Tuning a nanobody against a helix-turn-helix regulator

The target is a helix-turn-helix transcriptional regulator from Monoglobus pectinilyticus, or possibly one domain of it. Its site is mostly helical, with a few loop residues, and mixes nonpolar and charged side chains.

Target sequence: MKGLCLVMFDYETFRINLKLSRKKLKITQEDIANSIDVSVKTISRIENSEIEPNLPTVIGILNYLNCSVEQFMTKTDDYERKTIINKINDYIDQLSEDEKNMLMKMLQEYNKGVD

Starting nanobody sequence: QVQLVESGGGLVQAGGSLRLSCAVSGRITSRLTVGWFRQAPGKEREFVAGIEWSGGKTYVADSAKGRFTISRDNAKNSVYLQMDSLKPEDTALYYCAADTVNLPWLMSRPGVYDYWGQGTQVTVSS

Modelled complex:
Amino acid sequence: MKGLCLVMFDYETFRINLKLSRKKLKITQEDIANSIDVSVKTISRIENSEIEPNLPTVIGILNYLNCSVEQFMTKTDDYERKTIINKINDYIDQLSEDEKNMLMKMLQEYNKGVD
Amino acid sequence: QVQLVESGGGLVQAGGSLRLSCAVSGRITSRLTVGWFRQAPGKEREFVAGIEWSGGKTYVADSAKGRFTISRDNAKNSVYLQMDSLKPEDTALYYCAADTVNLPWLMSRPGVYDYWGQGTQVTVSS
Repeated sequence: MKGLCLVMFDYETFRINLKLSRKKLKITQEDIANSIDVSVKTISRIENSEIEPNLPTVIGILNYLNCSVEQFMTKTDDYERKTIINKINDYIDQLSEDEKNMLMKMLQEYNKGVD
Repeated sequence: QVQLVESGGGLVQAGGSLRLSCAVSGRITSRLTVGWFRQAPGKEREFVAGIEWSGGKTYVADSAKGRFTISRDNAKNSVYLQMDSLKPEDTALYYCAADTVNLPWLMSRPGVYDYWGQGTQVTVSS
């Protein structure tokens, strides 16, 4: 494919760290949206992986948070744990109710015998 | 859940040095961040330096770069702020603070720190 550049911005890290930052700072999606002059729905859809932000929006969010791109795109321990939890939830969502109940009982028995 | 006890403040001549200590106790996890802040009369609290408990990565405010060094002693659960080449404008009440859920890009924000020490006064005479 001539002329196609596949330099991809890590939008998953961006949206996760945006949500973590917003929760940590106890600010709303509306607060961010008003600051950078976008709709609240735009911020919500970015955080929920429904859209990818354009470059002006990314820059606006980083300026609002007073962060460099390099610092903001750090993968933290909380990010890695949240990613693992999301994968586990995806697997659980594919289970029947009986299978979910069995898994829960197995985890409860494991916890009783550990620590 | 985290307690912080500061020490080492005092009166020092311009150009002198001072070392502040912050003893950290309670529930210390790998996600802990300790920051030093200062507040001069009539001003807001200002970030000075911070350190991630795990790995020891440090961050120093531009106003303090080259003059202040933050470090950690794991055996004593203590964080130190070594202040060199002190100036009268460094006069302030210095606080250490702890953030139990580290987001490095927010380290300079006082609002993310849940636990604060009592503060120790640093006065730099001209």

Every structure and outcome here is computed, and none comes from an experiment. Residues are numbered sequentially along each chain, not by an antibody scheme. Each step mutates the working design, meaning the best binder so far.

1. Does L103P/W105D/R109K show enhanced affinity over the starting design? Prediction: No, greatly diminished. In the binder's CDR3, L103 rests on target L20 and K24, while R109 hydrogen-bonds to the backbone of target L65. Binder W105 lies against target N17, C67, Q71, F72, T74 and T76 and hydrogen-bonds to S21. The variant cannot be placed reliably, plausibly because a small acid replaces that broad ring, though proline may also distort the loop.

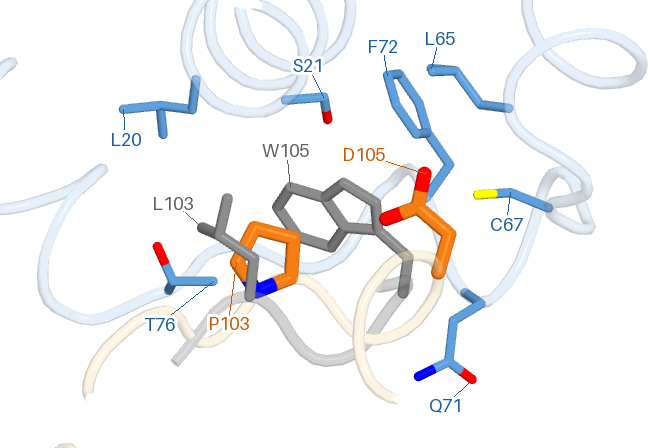
W105D/L103P overlaid on the earlier pose, with old side chains gray, new ones orange and target residues, including L20, S21 and F72, blue. The close-ups each come from a single predicted structure, whose polar contacts are dashed; the discussion ignores those that don't recur across predictions.

2. Is R31H/D99E/W105E/L106Y a gain, a loss or neutral for binding? Prediction: A large loss. Binder R31 and D99 start with salt bridges to target D78 and K24 respectively, and binder L106 sits against target S21, K24 and L25. No dependable pose remains. An acid again replaces the tryptophan, but any of these mutations could contribute.

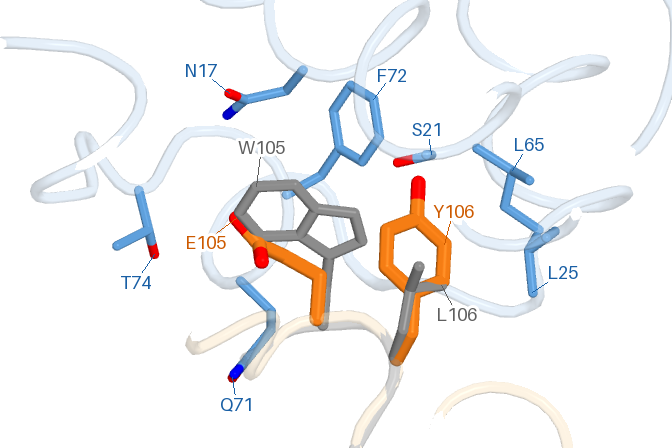
W105E/L106Y overlaid on the earlier pose, near target S21, L25 and F72.

3. Does S30Y/R31K/Y59F/V112R damage the interface? Prediction: No, binding likely holds. Binder K31 keeps the salt bridge to target D78, and R112 leans on target K24 as valine does. Binder Y30 finds no lasting partner, and F59 only grazes target Q71. New polar contacts elsewhere bring no net benefit, so the starting design stays.

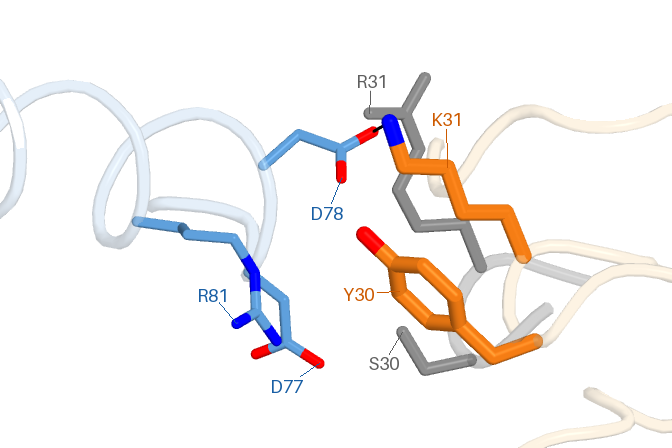
R31K/S30Y beside target D77, D78 and R81.

4. Does R31L/V101L/W105T/R109K leave the target bound more firmly? Prediction: No, far less firmly. The variant has no trustworthy placement. Leucine cannot replace binder R31's salt bridge to target D78, and threonine is probably too small to cover the surface under binder W105.

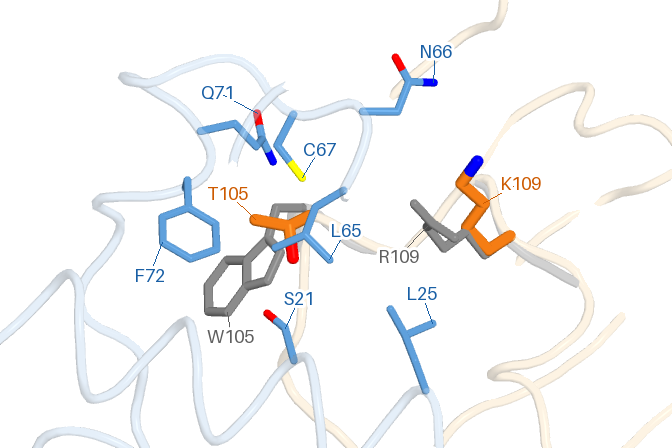
W105T/R109K overlaid on the earlier pose, near target L25, L65 and F72.

5. Does S30D/R31D/V101F/W105F enhance affinity over the working design? Prediction: No, it is sharply diminished. The pose becomes uncertain. Phenylalanine is aromatic but lacks the ring NH with which binder W105 can bond to target S21. The new CDR1 acids may also repel target D77 and D78, so the cause is not isolated.

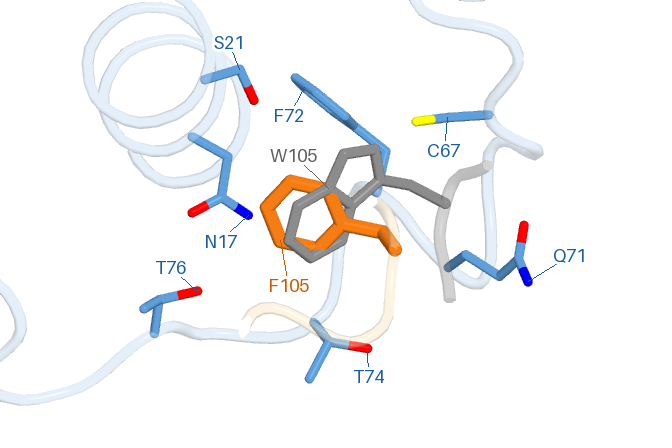
W105F among target N17, S21, Q71 and F72.

6. Is R31S/R109Q/V112A a gain, a loss or neutral? Prediction: A gain. The pose shifts, and binder S31 gives up arginine's salt bridge to target D78 along with its closeness to the like-charged target R81. Binder Q109 retains the backbone bond to target L65, and A112 still meets target K24. Shedding positive charge near basic target residues may help, although the contacts do not settle this. The variant becomes the working design.

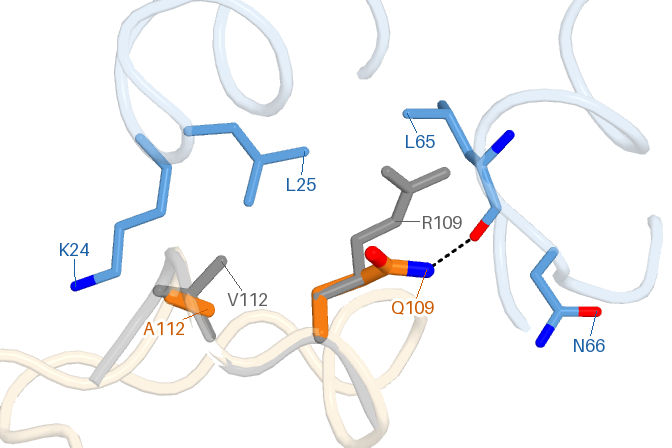
R109Q/V112A near target K24, L25 and L65, with the old binder overlaid on the new pose.

7. Does T29Y/T100Q/V101D/W105V harm the interface? Prediction: Yes, binding likely suffers badly. No credible pose emerges. Beforehand, binder T29 and T100 have no stable contacts and V101 only slight ones. Losing the tryptophan's broad packing is therefore the leading suspect, though the added acid could also matter.

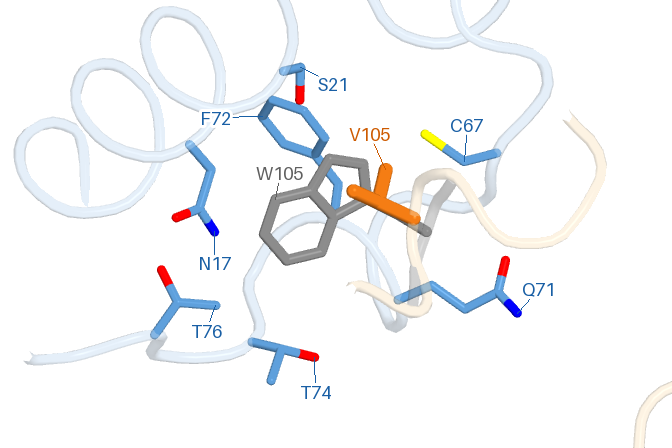
W105V overlaid on the earlier pose, near target C67, Q71 and F72.

8. Does S31R/T100D/V101E hold the target more firmly? Prediction: No, less firmly. In a shifted pose, binder R31 again pairs with target D78 and approaches target R81. Binder E101 forms a salt bridge with target K24, which valine only brushes, while binder D100 has no steady partner. Charge repulsion and the cost of stripping water from charged groups may outweigh the new pairings.

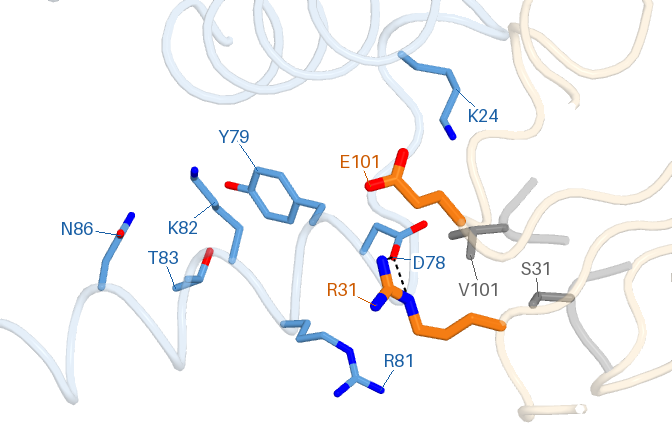
V101E/S31R with target K24, D78 and R81.

9. Does S30D/Y59R/T100S/V101I show enhanced affinity? Prediction: Yes, greatly enhanced. Where valine makes glancing contact, binder I101 nestles against target Y79, K82 and N86, and its backbone hydrogen-bonds to target K24. In CDR2, R59 trades tyrosine's faint contact with target Q71 for a bond to the backbone of target N66. Binder D30 and S100 make little or no contact. Elsewhere, binder R27 gains bonds to target N89 and D90, and S108 to target N66. Better packing and wider polar contact plausibly share the credit, and all four mutations enter the working design.

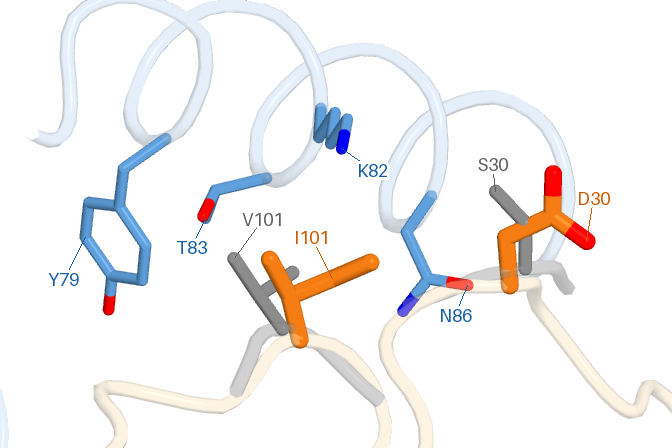
V101I/S30D with target Y79, K82 and N86.

10. Is R27Y/S31D/W105T a gain, a loss or neutral? Prediction: A large loss. Binder R27, in CDR1, forms salt bridges with target D90 and D93 that tyrosine cannot make, and threonine again replaces the ring lying on target F72. Either change could explain why no reliable pose is found.

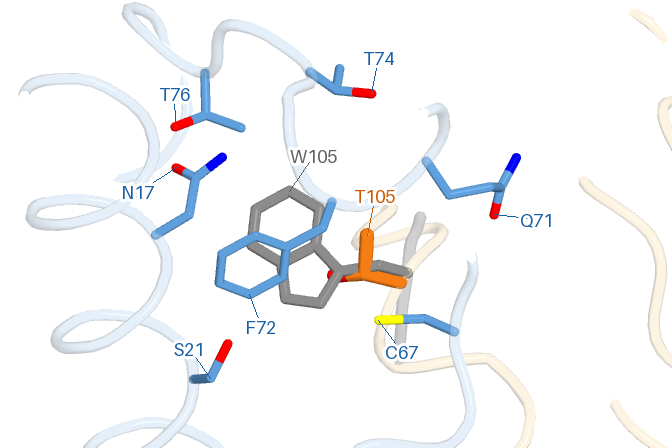
W105T overlaid on the earlier pose, near target S21, F72 and T74.

11. Does R27L/S31G/N102I/G111S damage the interface? Prediction: Yes, binding likely suffers severely. Binder L27 loses arginine's hold on target N89, D90 and D93, and binder I101 comes away from target K82 and N86. The other mutated positions touch the target lightly at most, before and after. This points toward the arginine as an anchor, without isolating it.

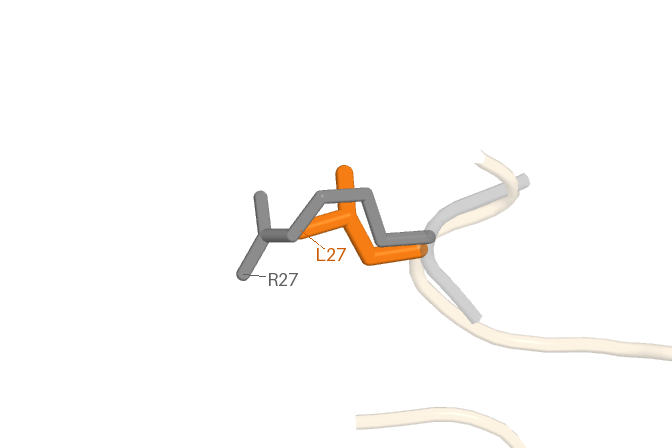
R27L with the old binder overlaid on the new pose and no target residue near enough to draw.

12. Does S31D/S100R/I101L leave the target bound more firmly? Prediction: No, less firmly. Replacing lightly engaged serines, binder D31 and R100 form salt bridges with target K82 and D90 respectively. However, binder R27 loses its bonds to target N89 and D90, and L101 keeps only the packing on target Y79. The new pairs seem to repay less than is lost, perhaps because leucine's branching fits less well.

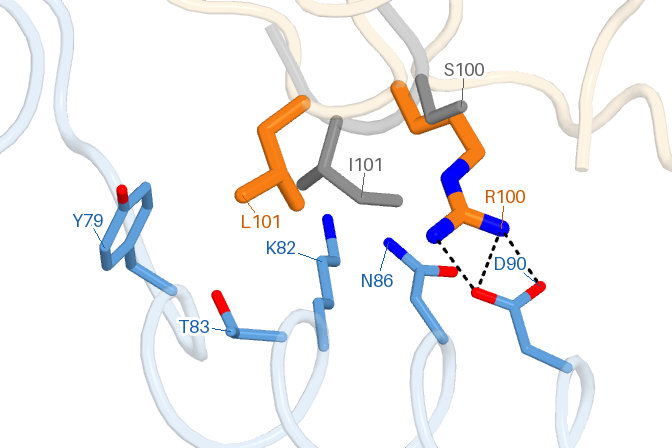
I101L/S100R beside target Y79, N86 and D90.

13. Does S100I/I101V/L103I/L106F enhance affinity? Prediction: No, it is much diminished. Binder I101, L103 and L106 together cover target residues including L20, K24, L25 and Y79. Their replacements stay nonpolar, yet the variant cannot be placed with confidence, suggesting that side-chain shape matters here.

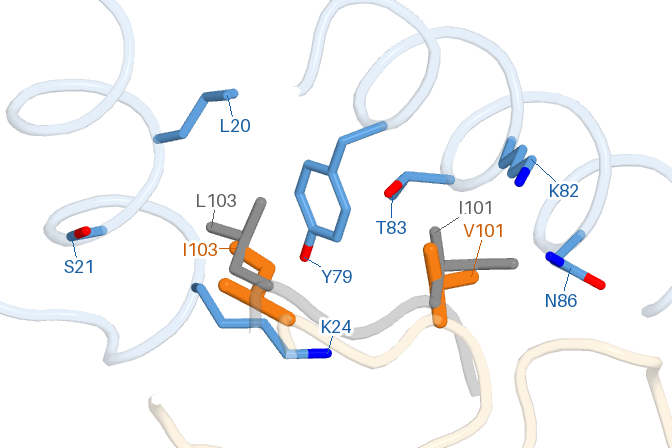
I101V/L103I near target L20, K24 and Y79.

14. Is I101F/L103Y/G111N a gain, a loss or neutral? Prediction: A large loss. Binder F101 loses isoleucine's packing and merely skims target K24. Binder Y103 keeps target K24 but loses L20, T76 and Y79, while binder position 111 stays peripheral. Binder R27 also lets go of target N89. The rings are probably too bulky to seat CDR3 closely.

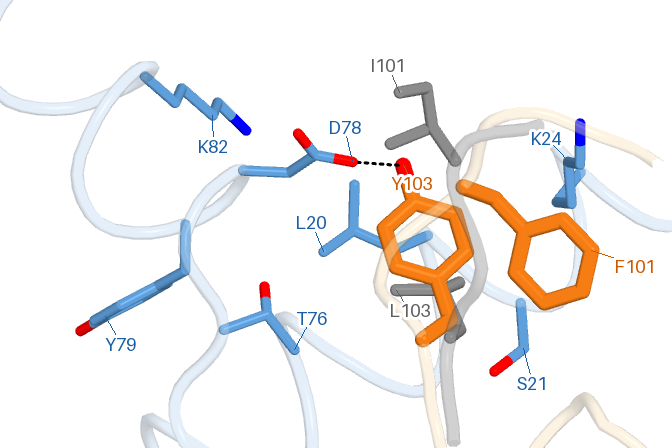
L103Y/I101F near target L20, K24, T76 and Y79.

15. Does N102Y/L106M/Q109M harm the interface? Prediction: Yes, binding likely suffers greatly. Binder M106 keeps leucine's partners and position 102 stays marginal, but M109 trades the hydrogen bond to target L65 for packing alone. Binder R27 also loses its bonds to target N89 and D90. These polar losses may explain the drop, despite a new salt bridge from binder D114 to target K26.

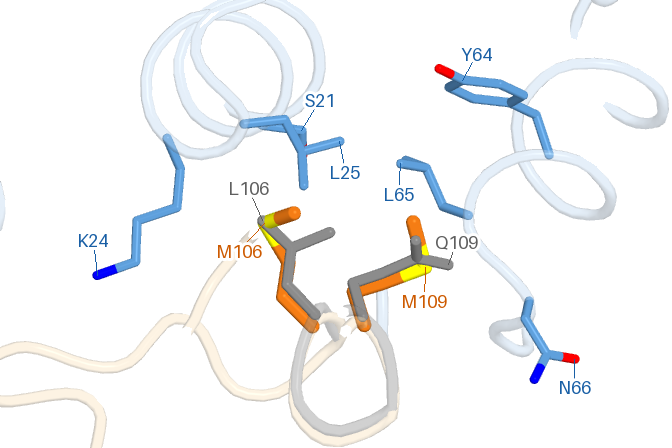
L106M/Q109M beside target S21, L25 and L65.

16. Does D30S/R59Y/A112V hold the target more firmly? Prediction: No, far less firmly. Each mutation restores a starting residue. Binder Y59 loses the bond to target N66, V112 adds contact with target L25, and binder position 30 remains unengaged. The pose shifts, and binder R27 parts from target N89 and D90. The missing bond or valine's extra bulk could be responsible.

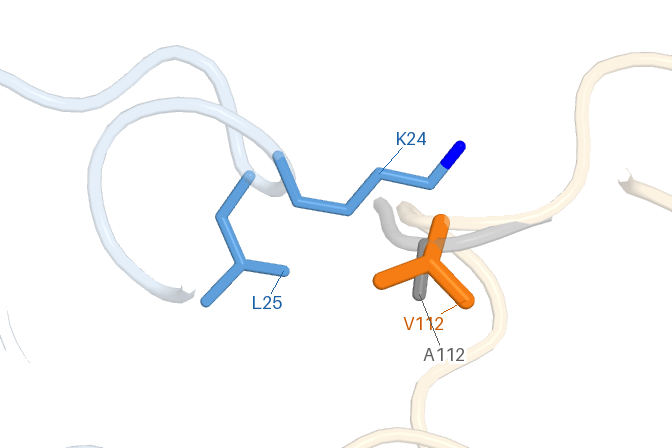
A112V against target K24 and L25.

The best design is the one from step 9, carrying S30D/R31S/Y59R/T100S/V101I/R109Q/V112A. It is predicted to bind far better than the start, with a confidently modelled interface.

Final sequence: QVQLVESGGGLVQAGGSLRLSCAVSGRITDSLTVGWFRQAPGKEREFVAGIEWSGGKTRVADSAKGRFTISRDNAKNSVYLQMDSLKPEDTALYYCAADSINLPWLMSQPGAYDYWGQGTQVTVSS

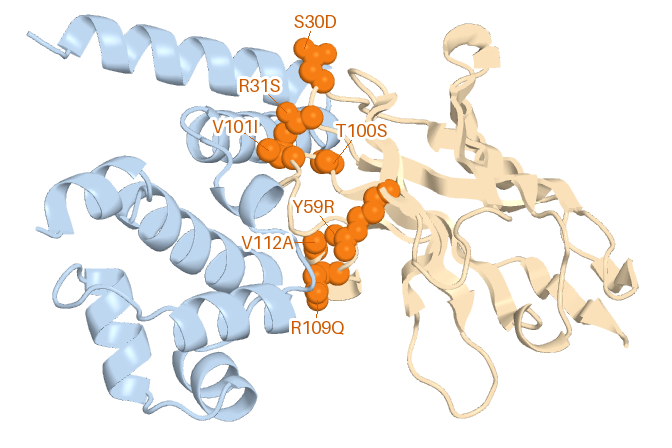
The whole final complex, with the target pale blue, the binder pale orange and side chains that differ from the start as orange spheres.

The predictions favor a closely fitted, nonpolar CDR3 core. Binder W105 spans the patch around target F72, L103 and L106 cover the helix bearing target K24, and I101 reaches target Y79, K82 and N86. Around that core they favor specific polar partners: binder R27 for target N89, D90 and D93, binder R59 and S108 for target N66, binder Q109 for the backbone of target L65, and binder D99 for target K24, with a small alanine at binder position 112.

They disfavor variants that replace binder W105 or R27, put aromatic rings at binder positions 101, 103 or 106, or add salt bridges at the expense of existing contacts. Because the mutations always come in groups, each single-position preference remains an inference.